Client: The target is a cupin 2 barrel domain protein from Halobacteria: MTHVPRAELLQQLDGADSDSARVVDTESMTVGLKRYREGPANEKGLREHTDDELYYILDGSGTIAVGDAVHSVAPGDVLYVEKGTSHDVQEVDEALTVLKVLAE

The starting minibinder is: SFEDELKKIKEELKKNGLSDSDISAIMATLRFIASQFMEDNGIKDLDELSDEFLATLQTIASKLMEIAQKRKQ

The predicted pose of the binder on its target:
């Protein structure tokens, strides 16, 4: 079993010079962290993913559009986005850190 | 209890034919989520986690199983 404290995962994000860090990788799924910085999200150029995604909000707050619905999100929230459904992080009020599960 | 619930989830994943590596990844994800939830809410005993939260973990596990199964097809 792997246990990595949140602070260490955030350090991995900073050390990698990217907004994502990989936690677990299998043939079928990737579990990683993604950070969305404060401010208005880029609503253009967002593409449909080819795979299902699950998001668990670790920290921060904001709004995420899934299809035609807009959801306010906070720590502890879970979103599941089926393959073929558009989604967009619209507004980040406090920098979001999410656990993201997908196939990559 | 938390450990009993995770054991039930693990057995269900095995019944659905998931690989050992996928099962391990799902179980690690559930434990990570639980530890973060406990930290955020000041919970120090895993057995103080509510039935509602345990049901949420079960829902997450089911979705992660679906992800793993779709990828193998």
């Amino acid at each position: 079993m792997t246990h990595v404290p949140r602070a260490e995962l955030l350090q991995q994000l900073d050390g990698a010079d990217s907004d994502s860090a990989r936690v677990v990788d299998t043939e079928s799924m990737t579990v990683g962290l993604k950070r969305y910085r404060e401010g208005p999200a880029n609503e253009k150029g967002l593409r449909e993913h080819t795979d299902d995604e699950l998001y668990y909000i670790l920290d921060g707050s904001g709004t995420i559009a899934v299809g035609d619905a807009v959801h306010s999100v906070a720590p502890g929230d879970v979103l599941y986005v089926e393959k073929g459904t558009s989604h967009d992080v619209q507004e980040v009020d406090e920098a979001l850190t999410v656990l993201k599960v997908l196939a990559e | 209890s938390f450990e009993d619930e995770l054991k039930k989830i693990k057995e269900e994943l095995k019944k659905n034919g998931l690989s050992d590596s996928d099962i391990s990844a799902i179980m690690a994800t559930l434990r990570f989520i639980a530890s973060q939830f406990m930290e955020d809410n000041g919970i120090k005993d895993l057995d103080e986690l509510s039935d509602e939260f345990l049901a949420t973990l079960q829902t997450i596990a089911s979705k992660l199983m679906e992800i793993a199964q779709k990828r193998k097809q």

Consultant: All the structures and binding changes here are computed, and none is measured.

Client: Do binder mutations D22→N and Q36→N increase binding, decrease it or leave it unchanged?

Consultant: They increase predicted binding, making this the running best. On the binder's second helix, N22 keeps its hydrogen bonds to target T26 and S28, while N36 loses one to target R6 but still rests against it. Binder S19 gains one to target E27. Removing a negative charge near that glutamate may help, though neither mutation is tested alone.

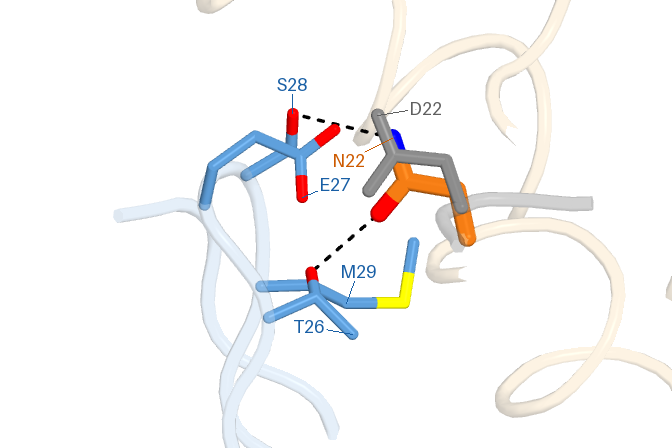
D22→N beside target T26, E27 and S28, with the old side chain gray, the new one orange and target residues blue. Throughout, dashed lines are the polar contacts of just the one model drawn; only those that persist from model to model count as bonds in the text.

Client: Are N22→Q, F32→L and D40→F likely to hurt?

Consultant: Yes, badly: no reliable complex is predicted. In the running best, binder F32 lies against target L9, L58 and L99, and D40 forms a salt bridge with target R6. The mutations shrink the former and remove the latter's charge, but the cause is unresolved.

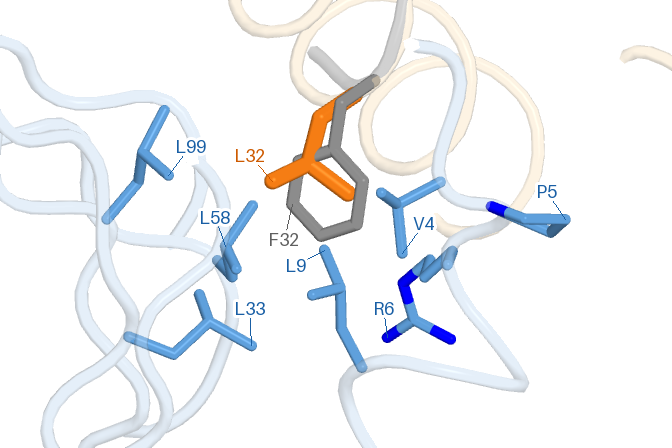
F32→L near target L9, L58 and L99.

Client: Does the N36→Y, F53→S mutant improve on the running best?

Consultant: No, predicted binding declines, and its placement is uncertain. Tyrosine may crowd the space N36 occupies by target R6 and L58. F53, on the third helix, only grazes target Y56, but might support the binder's fold.

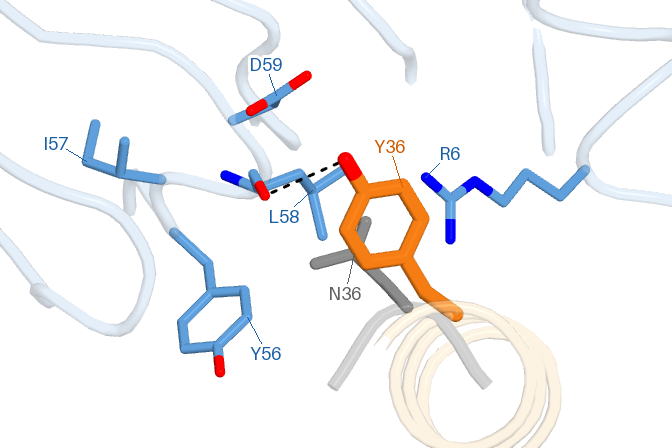
N36→Y near target R6 and L58.

Client: Is the A25→R, I67→T mutant stronger or weaker?

Consultant: Much weaker in the prediction, with no dependable docking. Arginine adds bulk and charge where A25 skims target V24, T26 and M29. Threonine offers less nonpolar surface where I67 meets target Y80 and A103. Either could be responsible.

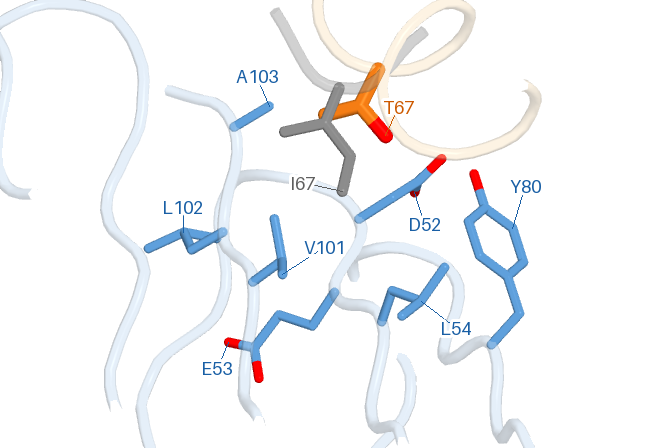
I67→T near target Y80 and A103.

Client: Does binding get worse or better with A28→L, S35→D and I67→M?

Consultant: Better, the prediction says, and all three carry forward. L28 reaches target M1 and V23, where alanine had no lasting contact, and D35 brushes target H3. M67 keeps target Y80 and A103 and adds D52, E53, L54 and V101. A long, flexible side chain plausibly fills that strand surface better, though the credit is shared.

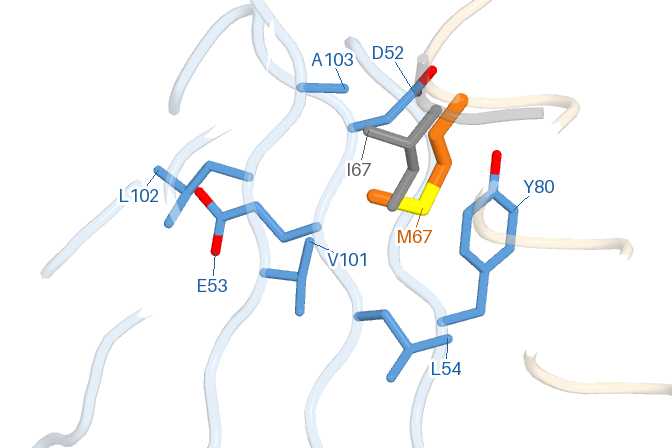
I67→M among target D52, L54, Y80 and V101.

Client: How would you classify the effect of L28→V, I33→L and M67→S?

Consultant: Decreased predicted binding. V28 trades target M1 and V23 for V24, while L33 keeps target Y56 and L99. S67 hydrogen-bonds to target D52 but gives up methionine's other contacts, probably a poor exchange.

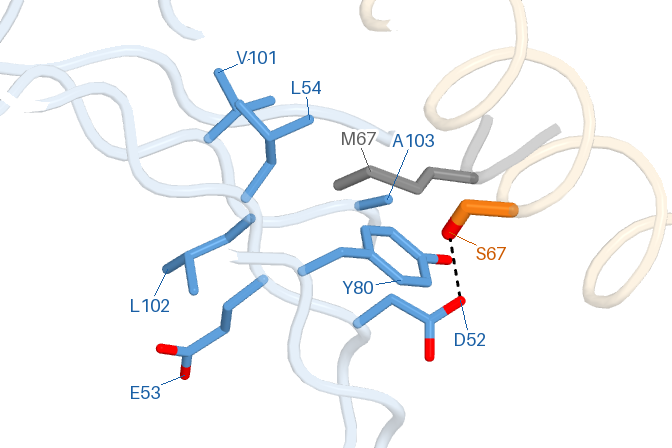
M67→S near target D52 and Y80.

Client: Would S21→T, K63→Q and M67→Q harm the interaction?

Consultant: Yes, severely, with no trustworthy complex predicted. Binder S21 normally touches target T26, while K63 and M67 both cover target L54 and Y80. Glutamine's polar amide may suit that greasy patch poorly.

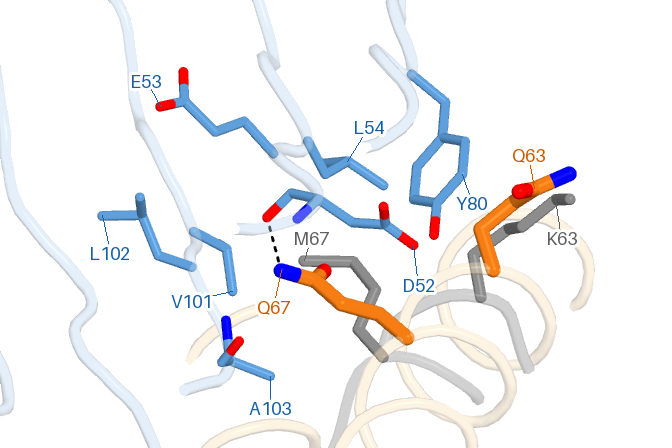
M67→Q and K63→Q near target L54 and Y80.

Client: Is binding improved by N22→T, F32→D and I33→F?

Consultant: No, predicted binding falls steeply, and no clear arrangement emerges. Aspartate would put a charge among the target leucines, which is usually costly. Threonine could also disturb N22's hydrogen bonds, and F33 could crowd target Y56 and L99.

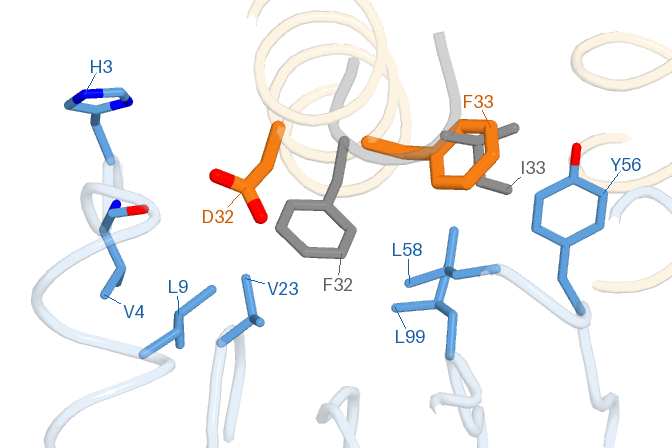
F32→D and I33→F near target L9, Y56 and L99.

Client: Stronger or weaker with F32→I and K70→R?

Consultant: Stronger, as modelled, so this becomes the running best. I32 touches less than phenylalanine but keeps target L9 and L99, so a ring seems unnecessary. R70 keeps the salt bridge to target D52 and swaps the one to E82 for a hydrogen bond to Y80. The contacts don't clearly explain the gain.

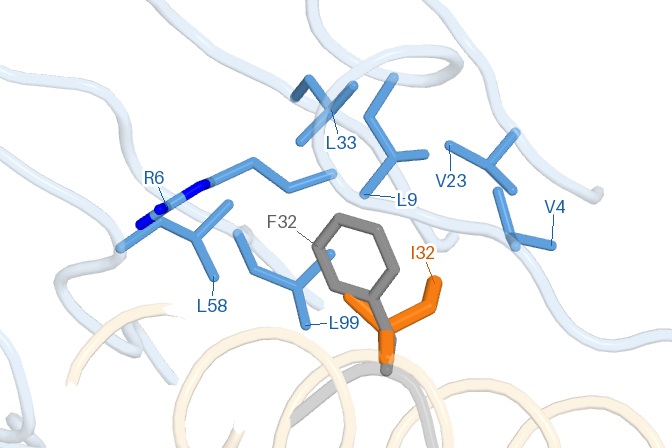
F32→I near target L9 and L99.

Client: Do L28→F and R71→S make things worse or better?

Consultant: Most likely neither, by the prediction, so the running best stays. F28 settles against target V23, V24 and V31, whereas L28 now only skims the target. S71 touches target A103 but loses arginine's hydrogen bond to the E104 backbone. These effects may cancel, or both be small.

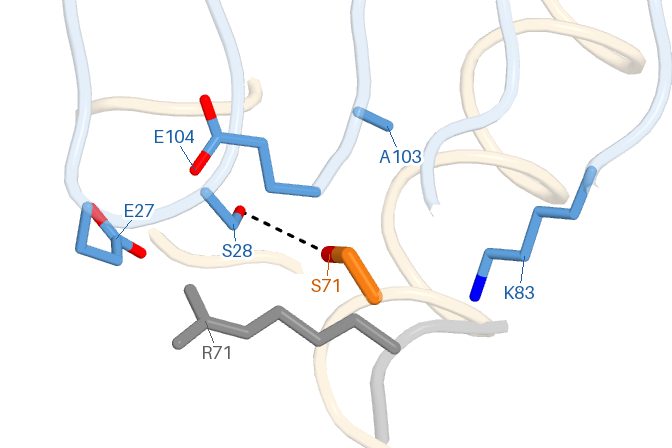
R71→S near target A103 and E104.

Client: What is the effect of N22→R with I32→L?

Consultant: A large predicted decrease. R22 retains target S28 but loses the hydrogen bond to T26 and contact with M29, and binder S19 releases target E27. L32 keeps target L9 and L99 and adds V4. The disrupted polar network is the likelier cause, although both mutants with L32 fare badly.

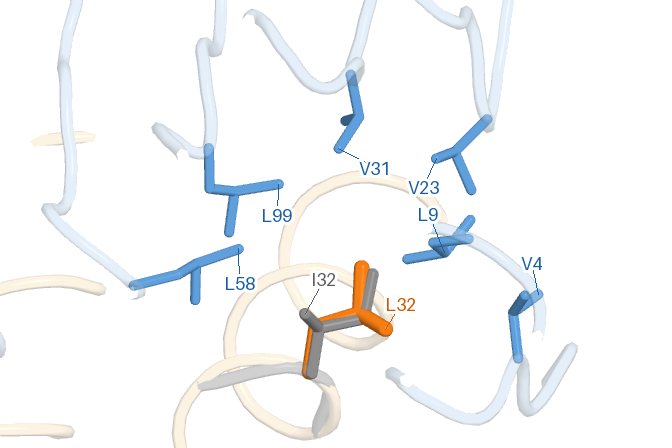
I32→L near target V4, L9 and L99.

Client: Are S19→T, M27→L and F53→D likely to hurt?

Consultant: Yes, they are expected to. T19, in a binder loop, still hydrogen-bonds to target E27, and positions 27 and 53 make no stable target contact before or after. Binder N36 loses a hydrogen bond to the target L58 backbone, so the harm may be indirect, perhaps through altered helix packing.

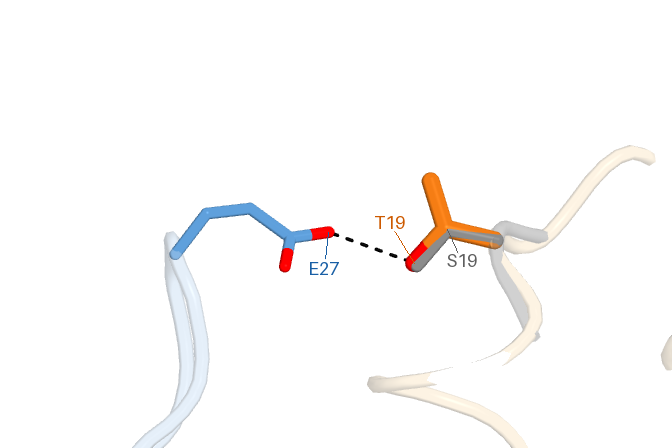
S19→T beside target E27.

Client: Does M27→V with M67→A improve binding?

Consultant: No, predicted binding declines sharply. Position 27 still has no lasting target contact. A67 keeps only target D52, losing E53, L54, Y80 and A103, which again suggests this site needs a sizeable nonpolar side chain.

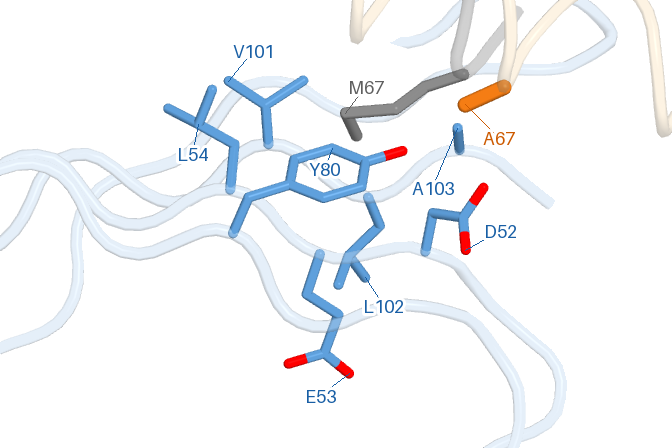
M67→A near target D52, L54 and Y80.

Client: Is the N22→K, D35→T, E39→D mutant stronger or weaker?

Consultant: Far weaker, as computed. K22 loses the hydrogen bonds to target T26 and S28. T35 touches target P5 instead of hydrogen-bonding to H3. The shorter D39 hardly reaches target R6, losing glutamate's salt bridge and backbone hydrogen bond. Each loss could contribute.

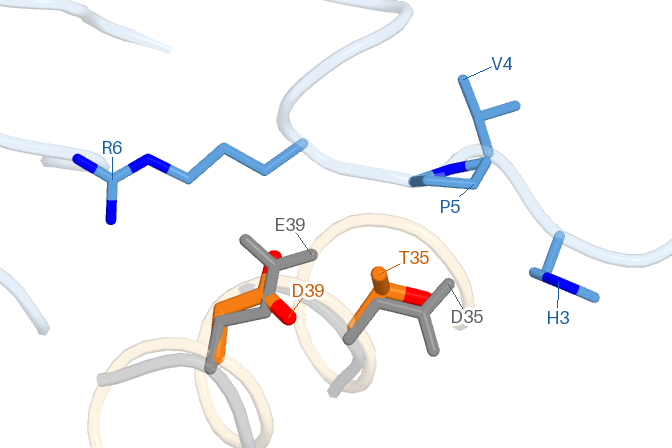
D35→T and E39→D near target H3, P5 and R6.

Client: Worse or better with E3→K, R71→A and K72→M?

Consultant: Better, the model predicts, and all three are kept. A71 nestles against target A103 and E104, giving up arginine's backbone hydrogen bond, and binder M67 regains target V101. Positions 3 and 72 have no persistent target contact before or after, so the gain is only partly explained.

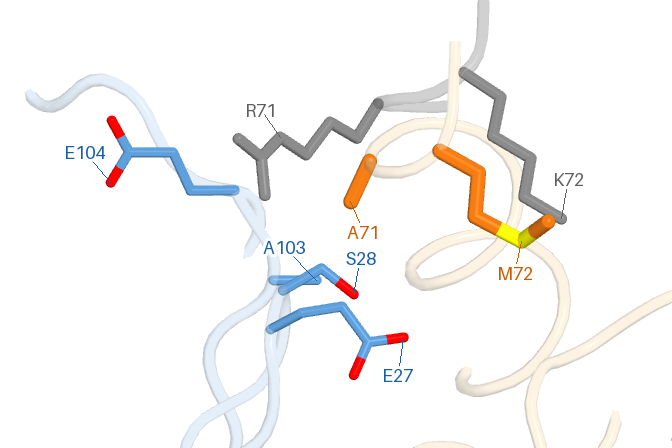
R71→A and K72→M, with target A103 and E104.

Client: How do you classify S19→R with I26→F?

Consultant: Predicted binding decreases. R19 turns the hydrogen bond with target E27 into a salt bridge. F26 still touches target M29, but binder A68 no longer does. The ring may be too bulky, and the new charge pair does not ensure a gain.

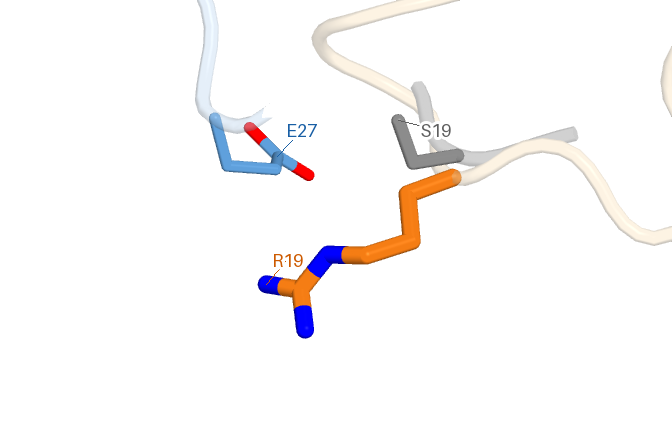
S19→R beside target E27.

Client: Would L6→F and A25→S hurt?

Consultant: Yes, the prediction is weaker binding. F6, on the first helix, touches target M1 as leucine did, and S25 leans on target M29 where alanine only grazed the surface. These contacts don't explain the decline, though serine's lower helix preference might matter.

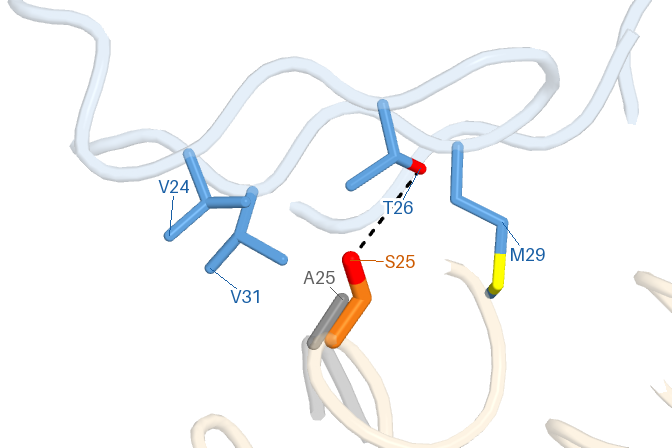
A25→S near target V24, T26 and M29.

Client: Do E39→Y and D40→W improve on the running best?

Consultant: Yes, predicted binding improves, and both are kept. Y39 rests on target R6 as glutamate did. W40 gives up the salt bridge to target R6, but hydrogen-bonds to the L58 backbone and lies against D59 and P75. Tryptophan offers both a broad ring and a hydrogen-bond donor, which the earlier F40 lacks, though neither is tested alone.

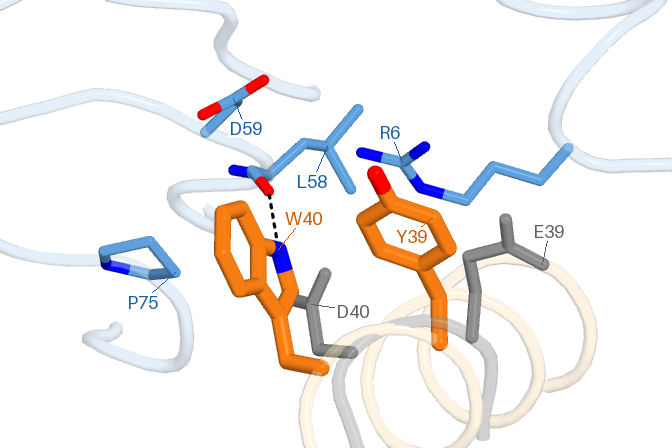
D40→W and E39→Y near target R6, L58, D59 and P75.

Client: Which design is best overall?

Consultant: That last mutant, which has a confidently modelled interface and is predicted to bind far better than the start: SFKDELKKIKEELKKNGLSDSNISAIMLTLRIIADNFMYWNGIKDLDELSDEFLATLQTIASKLMEMAQRAMQ

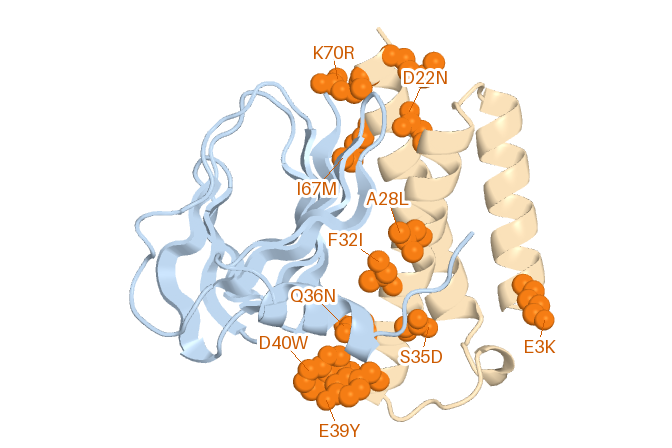
The final complex, with the target pale blue, the binder pale orange and side chains that differ from the start as orange spheres.

Client: What does this target want from a binder?

Consultant: The predictions favor nonpolar packing from two helices, edged with polar contacts. On the second helix, that means isoleucines at 32 and 33 against target L9, Y56 and L99, and I26 against target M29. On the third, it means M67 across target L54, Y80, V101 and A103, flanked by I60, K63, L64 and a small A71.

Around these, they favor binder S19 and N22 hydrogen-bonding to target T26, E27 and S28, D35 by target H3, and N36, Y39 and W40 around target R6 and L58. Binder R70 pairs with target D52.

They disfavor small or polar residues at binder position 67, long or branched replacements for N22, aspartate or leucine at 32, and polar replacements for A25 or F53. Because every mutant combines mutations, these preferences remain inferences.